# Editing an antibody Fv against Niabella excisionase

The target is excisionase from Niabella: MNPAKPYTLVMIPAEEWQALKDQLQQIREELRHQREQYKEPGITADYILASVFMKAVDIKKSKLYELIAENKIKTVKKSRHLYVLATEVKRYFTDPDIR

The starting Fv, numbered sequentially along each chain: VH: EVKLVESGEGLVKPGGSLKLSCAASGFTFDTYFMSWVRQTPEKRLDWVAYIPYDEGVEYYADTVKGRFTISRDNARNTLYLQMSSLKSEDTAMYYCTRDTNLPGTYFIYVWGTGTTVTVSS VL: DIVMTQSQKFMSTSVGDRVSVTCKASQNVKNRVAWYQQKSGQSPKVVIYSASTRASGVPDRFTGSGSGTDFTLTISNVQSEDLAEYFCHQYGSIPRTFGGGTKLEIK

Predicted complex (target, then binder):
Amino acid sequence: MNPAKPYTLVMIPAEEWQALKDQLQQIREELRHQREQYKEPGITADYILASVFMKAVDIKKSKLYELIAENKIKTVKKSRHLYVLATEVKRYFTDPDIR
Amino acid sequence: EVKLVESGEGLVKPGGSLKLSCAASGFTFDTYFMSWVRQTPEKRLDWVAYIPYDEGVEYYADTVKGRFTISRDNARNTLYLQMSSLKSEDTAMYYCTRDTNLPGTYFIYVWGTGTTVTVSS
Amino acid sequence: DIVMTQSQKFMSTSVGDRVSVTCKASQNVKNRVAWYQQKSGQSPKVVIYSASTRASGVPDRFTGSGSGTDFTLTISNVQSEDLAEYFCHQYGSIPRTFGGGTKLEIK
Repeated sequence: MNPAKPYTLVMIPAEEWQALKDQLQQIREELRHQREQYKEPGITADYILASVFMKAVDIKKSKLYELIAENKIKTVKKSRHLYVLATEVKRYFTDPDIR
Repeated sequence: EVKLVESGEGLVKPGGSLKLSCAASGFTFDTYFMSWVRQTPEKRLDWVAYIPYDEGVEYYADTVKGRFTISRDNARNTLYLQMSSLKSEDTAMYYCTRDTNLPGTYFIYVWGTGTTVTVSS
Repeated sequence: DIVMTQSQKFMSTSVGDRVSVTCKASQNVKNRVAWYQQKSGQSPKVVIYSASTRASGVPDRFTGSGSGTDFTLTISNVQSEDLAEYFCHQYGSIPRTFGGGTKLEIK
């Protein structure tokens, strides 16, 4: 479950907000888990920039997007920025299924 | 309302080329992964290509690598599929698709109406 | 590539019955499985994702179960509008792959 509680995507346009409402059940499962207040509305302290994640685990953009597409890391795209859940750094090294 | 509308249908001979377009509306286009999925006359669904938020990191099914190019124009909210060296087995209904954007749960959620490509002598 | 196998291509049932559509993955996909419903002349529509989570607007008579390699879509109290083809789909490995489909017929 996503560690951000409550987890909100306030910067999402109305149509994306509508799609998110349709999936509230999945968000409830994710929101059993935390949040942060002051970078963009709806992004918690639990998230780091994708560039920071890539440096921390020493991967390039192509590997990052592969991990996202295979649903092996939790990410959020907000506005122009891509964020990765910070705990994924540790999980990258400890979970054999993620690499 | 989220909408995906494909265009560019055609009947082409083997070896020919065709470009498909998908007009997206009702959502912030550049925050979603997009893909093309085709459905053969036998109703088999085949993933064709996948493109993240911007160009440069595309994925292709082995059966289309080197022949197809997926691209997107985020300023125009449009997804493209350039097809070349077409074969009879490329005959299908081509769907533009959009993933969800829920963390860790990205899967094909929205399907377009589809556009038909027929490759026949 | 992960092969998704739906061993039953056709299933026939009656309104009010319970029917189960099965899908087997050639490798462990954990819970990264979705079920799509496709009615004649229409685009596919997701009914279940994450193996067991119902998509928005899907009646609660649709339930998904399974993890790892064996997955089931169960429709209880089948209605005439459930006439469709059902596809399982894995999204845990590139390339993403679909099952061959199971066509549900209502008597």

All structures and effects on binding described here are computed, not measured.

## Design 1: heavy-chain Y32->K, light-chain G92->K

Heavy-chain Y32 has no steady target contact, and light-chain G92 only grazes target E70 and K72. With lysine at both, the Fv is a far poorer predicted binder. No reliable pose emerges to explain why, and the starting Fv remains the working design.

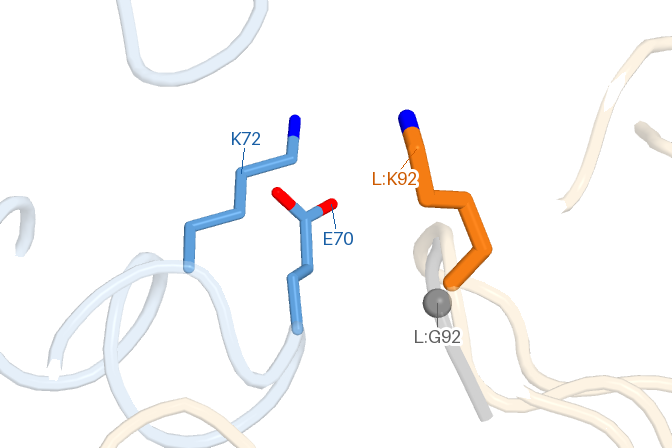
Light-chain G92->K, overlaid on the earlier pose near target E70 and K72, with the old residue gray, the new orange and the target blue. Each close-up shows one of several predicted models, with close polar atoms joined by dashes; some don't hold up in repeat predictions, and the text doesn't count them.

## Design 2: heavy-chain V57->Y

Heavy-chain V57 rests against target K61, S62 and Y65. Tyrosine comes out ahead in the prediction and enters the working design. It meets the same helical residues, probably covering them more fully with its ring. Light-chain R32 also gains a salt bridge to target D97.

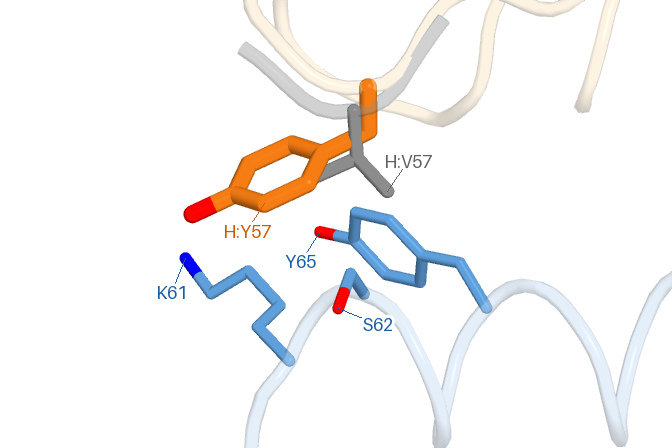
Heavy-chain V57->Y beside target K61, S62 and Y65.

## Design 3: heavy-chain Y53->M, light-chain R96->H

Heavy-chain Y53 lies against target Y65, K77 and L82, while light-chain R96 hydrogen-bonds to the target A69 backbone. Computed binding drops sharply, and the pair is discarded. Histidine keeps the bond, but methionine loses target K77, as does heavy-chain T31. Looser packing there may contribute, though neither edit is tested alone.

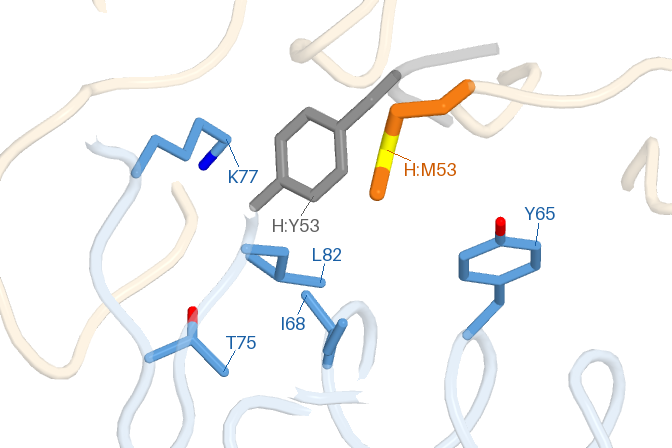
Heavy-chain Y53->M near target Y65, K77 and L82.

## Design 4: heavy-chain T31->Q, D54->Y

Heavy-chain T31 touches target K77; heavy-chain D54 forms a salt bridge with target K61 and a hydrogen bond with Y65. The calculation strongly disfavors the pair and yields no dependable pose. Removing the charge partner of K61 is one possible cause.

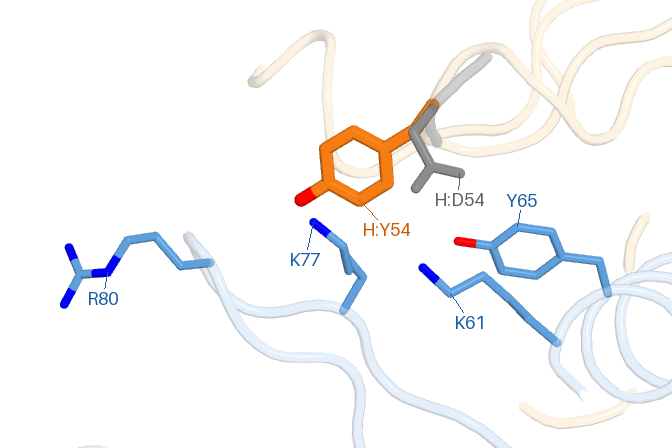
Heavy-chain D54->Y, overlaid on the earlier pose near target K61 and Y65.

## Design 5: heavy-chain T105->D, Y106->R

Both CDR-H3 residues make backbone hydrogen bonds to target N71, and the tyrosine also touches target I68 and hydrogen-bonds to T75. The modelled interaction gets stronger, so both edits are carried forward. The new residues keep these contacts in a shifted pose, while others lapse, including the light-chain R32 salt bridge. The contacts do not explain the gain.

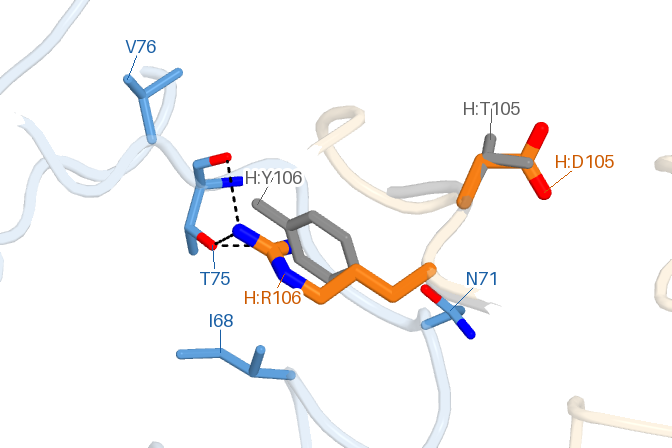
Heavy-chain T105->D and Y106->R with target I68, N71, T75 and V76.

## Design 6: heavy-chain R106->S

Heavy-chain R106 engages target I68, N71 and T75. Serine makes a poorer predicted binder, so arginine stays. The pose shifts and serine retains only the backbone bond to N71, perhaps because it is too short to fill the site.

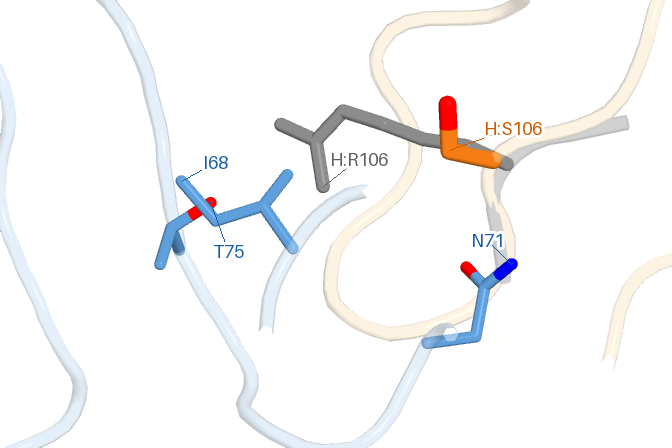
Heavy-chain R106->S near target I68, N71 and T75.

## Design 7: heavy-chain Y53->D

The heavy-chain Y53 ring sits among target Y65, K77 and L82. Aspartate comes out far behind in the prediction, with no trustworthy pose. A small, charged group is probably ill suited to the largely nonpolar surface the ring covered.

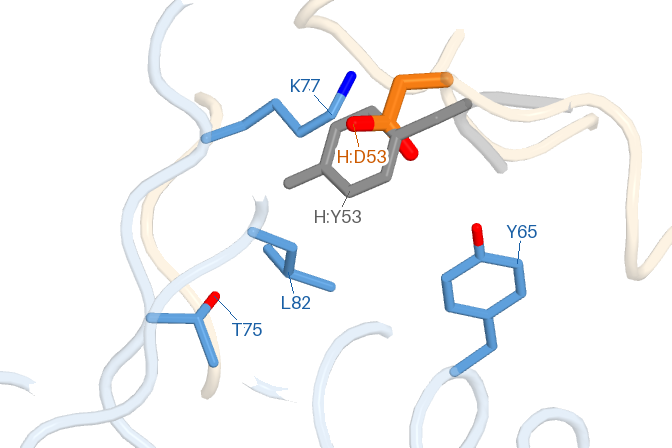
Heavy-chain Y53->D, overlaid on the earlier pose near target Y65, K77 and L82.

## Design 8: heavy-chain R106->Q

Glutamine replaces the arginine that reaches target I68, N71 and T75. Computed binding is about unchanged, and the working design keeps arginine. Glutamine loses I68 and T75 just as serine does, so those losses alone cannot explain serine's result. Side-chain length may matter more.

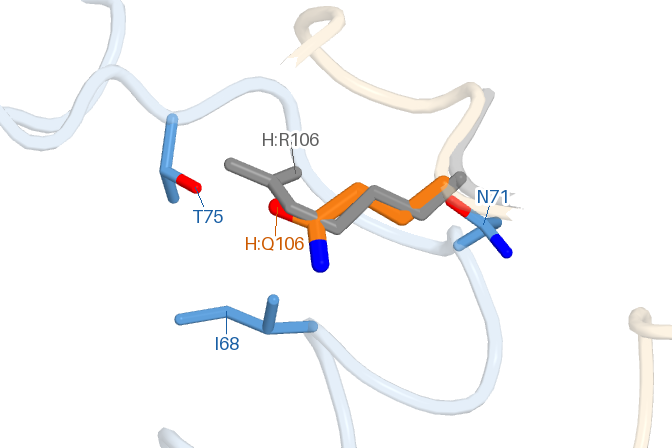
Heavy-chain R106->Q near target I68, N71 and T75.

## Design 9: heavy-chain P52->Y, G104->Y

Heavy-chain P52 contacts target Y65, and heavy-chain G104 skims target N71 and I73 through T75. The modelled interaction gets much weaker. The first tyrosine adds target A69; the second lies against target K72 through K74 and hydrogen-bonds to R91. However, the pose shifts and light-chain Y91 loses its bond to target N71, suggesting that the added bulk displaces the Fv.

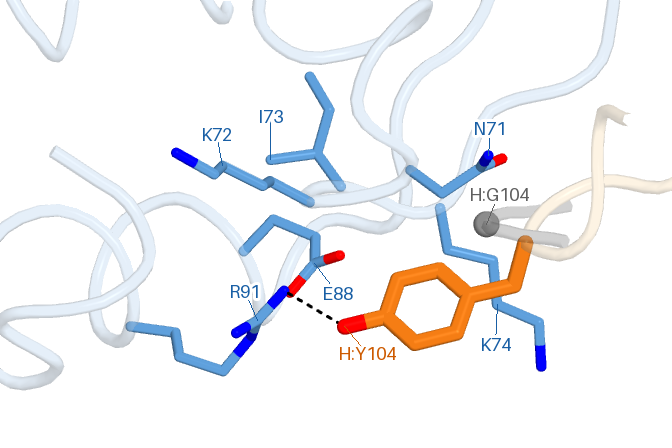
Heavy-chain G104->Y with target K72, I73, K74 and R91.

## Design 10: heavy-chain P103->H

Heavy-chain P103 leans on target K74. Histidine is strongly disfavored by the calculation. It hydrogen-bonds to target Y47 instead, the pose moves, and heavy-chain D105 loses its backbone bond to target N71. Proline's rigidity may be what holds this loop in position.

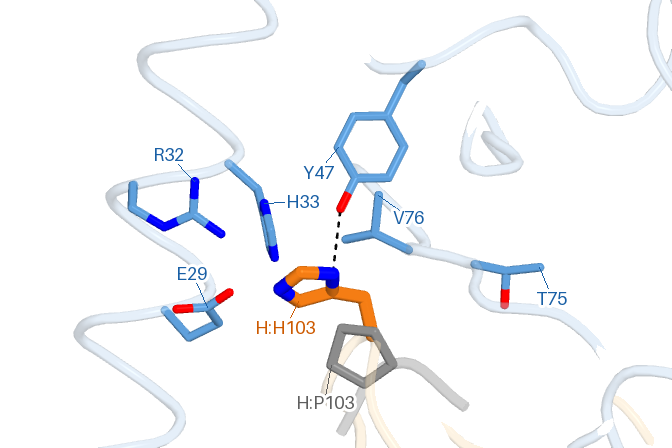
Heavy-chain P103->H near target Y47, T75 and V76, with the old binder overlaid on the new pose.

## Design 11: heavy-chain D54->E, Y59->F

Heavy-chain D54 pairs with target K61 and Y65, while heavy-chain Y59 scarcely reaches target E66. The result is a better predicted binder and becomes the working design. Glutamate preserves the salt bridge and hydrogen bond, phenylalanine settles against target E66 and A69, and heavy-chain F33 regains target Y65. Closer packing along the helix may explain the gain, which cannot be assigned to either edit.

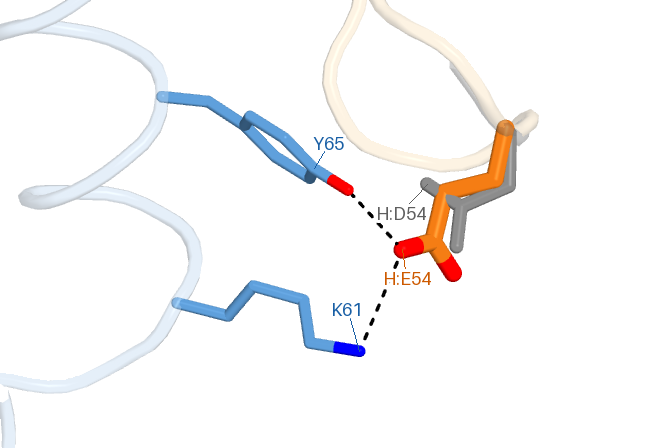
Heavy-chain D54->E beside target K61 and Y65.

## Design 12: heavy-chain D105->P

Heavy-chain D105 bonds to target N71 through its backbone. With proline, computed binding goes down. The bond disappears, plausibly because proline has no amide hydrogen and restricts the backbone's shape.

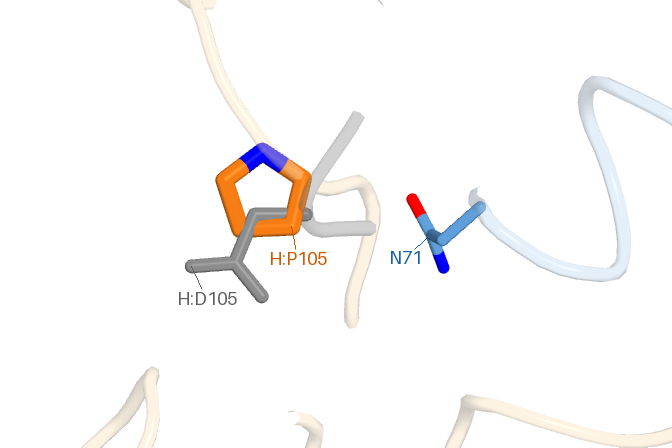
Heavy-chain D105->P beside target N71.

## Design 13: heavy-chain P103->T, light-chain S93->T

Heavy-chain P103 now touches target K74 and V76, and light-chain S93 brushes target E70. The pair comes out behind in the prediction. The light-chain contact stays marginal, but heavy-chain T103 loses K74, the pose shifts, and heavy-chain D105 loses its bond to target N71. This again suggests a structural role for proline, though the edits are not separated.

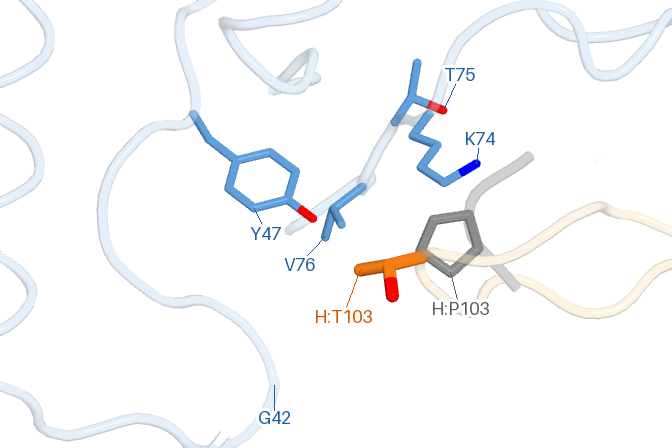
Heavy-chain P103->T near target K74, T75 and V76.

## Design 14: heavy-chain P52->I, Y57->R

Both residues contact target Y65, and the heavy-chain tyrosine also covers target K61 and S62. The modelled interaction weakens. Isoleucine adds target I68, but arginine keeps only Y65, and heavy-chain F33 loses target Y65 and A69. Positive charge near K61 or crowding by isoleucine could be responsible.

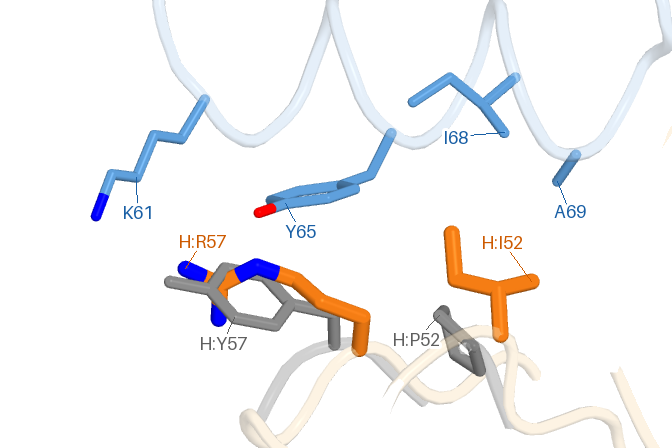
Heavy-chain P52->I and Y57->R near target K61, Y65 and I68, with the old binder overlaid on the new pose.

## Design 15: heavy-chain G104->N

Heavy-chain G104 makes only glancing contact with target N71 and I73 through T75. Asparagine comes out roughly level in the prediction and is not adopted. It rests on target K74, and heavy-chain P103 gains a backbone bond to target T75. There seems to be room here for a modest side chain.

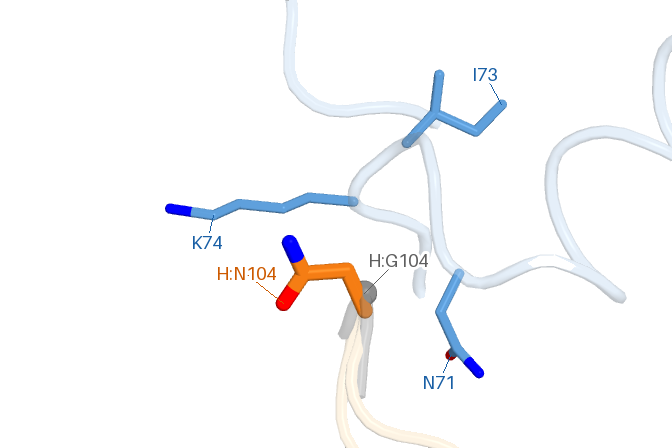
Heavy-chain G104->N near target N71, I73 and K74.

## Design 16: heavy-chain P103->Y, G104->S

The proline contacts target K74 and V76, with the glycine grazing the same strand. The calculation disfavors these edits. In a shifted pose, tyrosine meets target E40, serine has no steady partner, and the loop loses hydrogen bonds to target N71 and the T75 backbone. A changed loop shape is a likely cause.

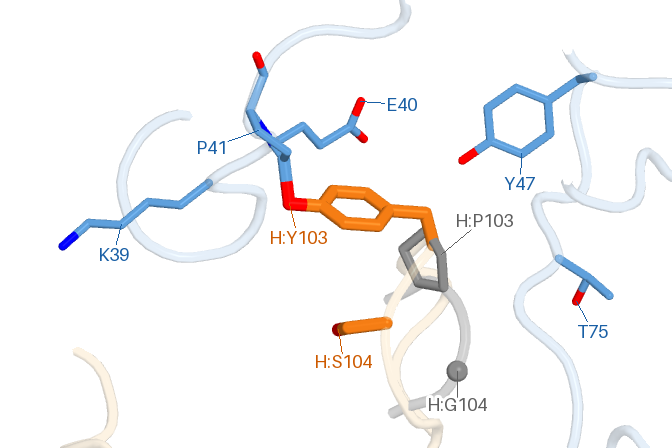
Heavy-chain P103->Y and G104->S near target E40, Y47 and T75, with the old binder overlaid on the new pose.

## Design 17: heavy-chain F33->V, Y53->P

Heavy-chain F33 covers target Y65, I68 and A69; heavy-chain Y53 covers target Y65, K77 and L82. Computed binding falls. Neither smaller residue holds a steady contact, the pose shifts, and heavy-chain E54 trades target K61 for K77. Lost aromatic packing around Y65 probably contributes.

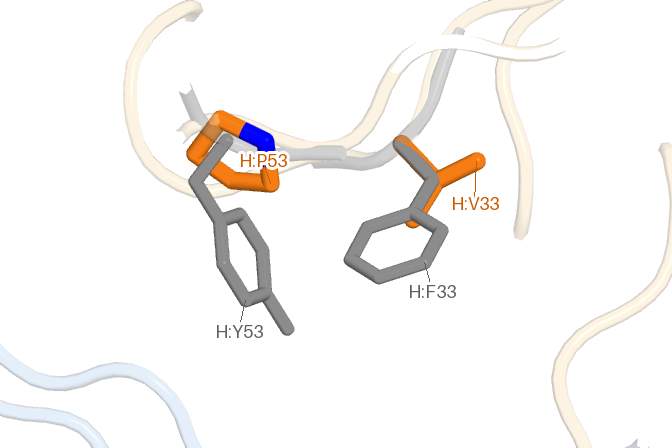
Heavy-chain F33->V and Y53->P, with the old binder overlaid on the new pose and no target residue close enough to draw.

## Design 18: heavy-chain R106->T

Heavy-chain R106 spans target I68, N71 and T75. Threonine gives a poorer predicted binder, keeping only the backbone bond to N71. Set beside serine and glutamine, it suggests a preference for longer side chains that the contacts alone do not explain.

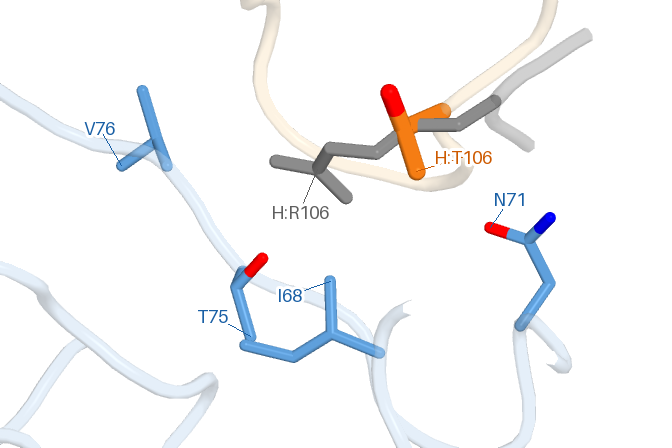
Heavy-chain R106->T near target I68, N71, T75 and V76.

## Heavy-chain D54->E, V57->Y, Y59->F, T105->D and Y106->R together

Design 11, which includes the edits of designs 2 and 5, is the best overall and a far better predicted binder than the starting Fv.

Its sequence: VH: EVKLVESGEGLVKPGGSLKLSCAASGFTFDTYFMSWVRQTPEKRLDWVAYIPYEEGYEFYADTVKGRFTISRDNARNTLYLQMSSLKSEDTAMYYCTRDTNLPGDRFIYVWGTGTTVTVSS VL: DIVMTQSQKFMSTSVGDRVSVTCKASQNVKNRVAWYQQKSGQSPKVVIYSASTRASGVPDRFTGSGSGTDFTLTISNVQSEDLAEYFCHQYGSIPRTFGGGTKLEIK

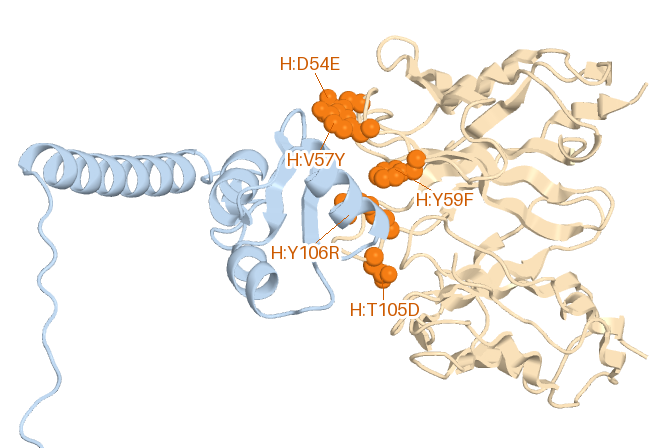
The final complex, with the target pale blue, the binder pale orange and the side chains that differ from the start as orange spheres.

Along the target helix from K61 to E70, the predictions favor aromatic side chains at heavy-chain 33, 53, 57 and 59, with an acid at heavy-chain 54 facing target K61. Single edits support the tyrosines at 53 and 57; the other preferences rest on paired edits.

Around target N71 and the following strand, they favor proline at heavy-chain 103, a backbone free to hydrogen-bond at 105, and a long side chain such as arginine or glutamine at 106. Heavy-chain 104 accepts glycine or asparagine. The unedited light-chain K30, R32, Y91 and I94 extend the modelled interface across target A69 through N71 and D97.

The predictions argue against removing the heavy-chain Y53 ring, replacing heavy-chain P103, or placing proline at heavy-chain 105 or a short side chain at 106. Bulky residues at heavy-chain 52 and 104 together are also disfavored, even though they make new contacts.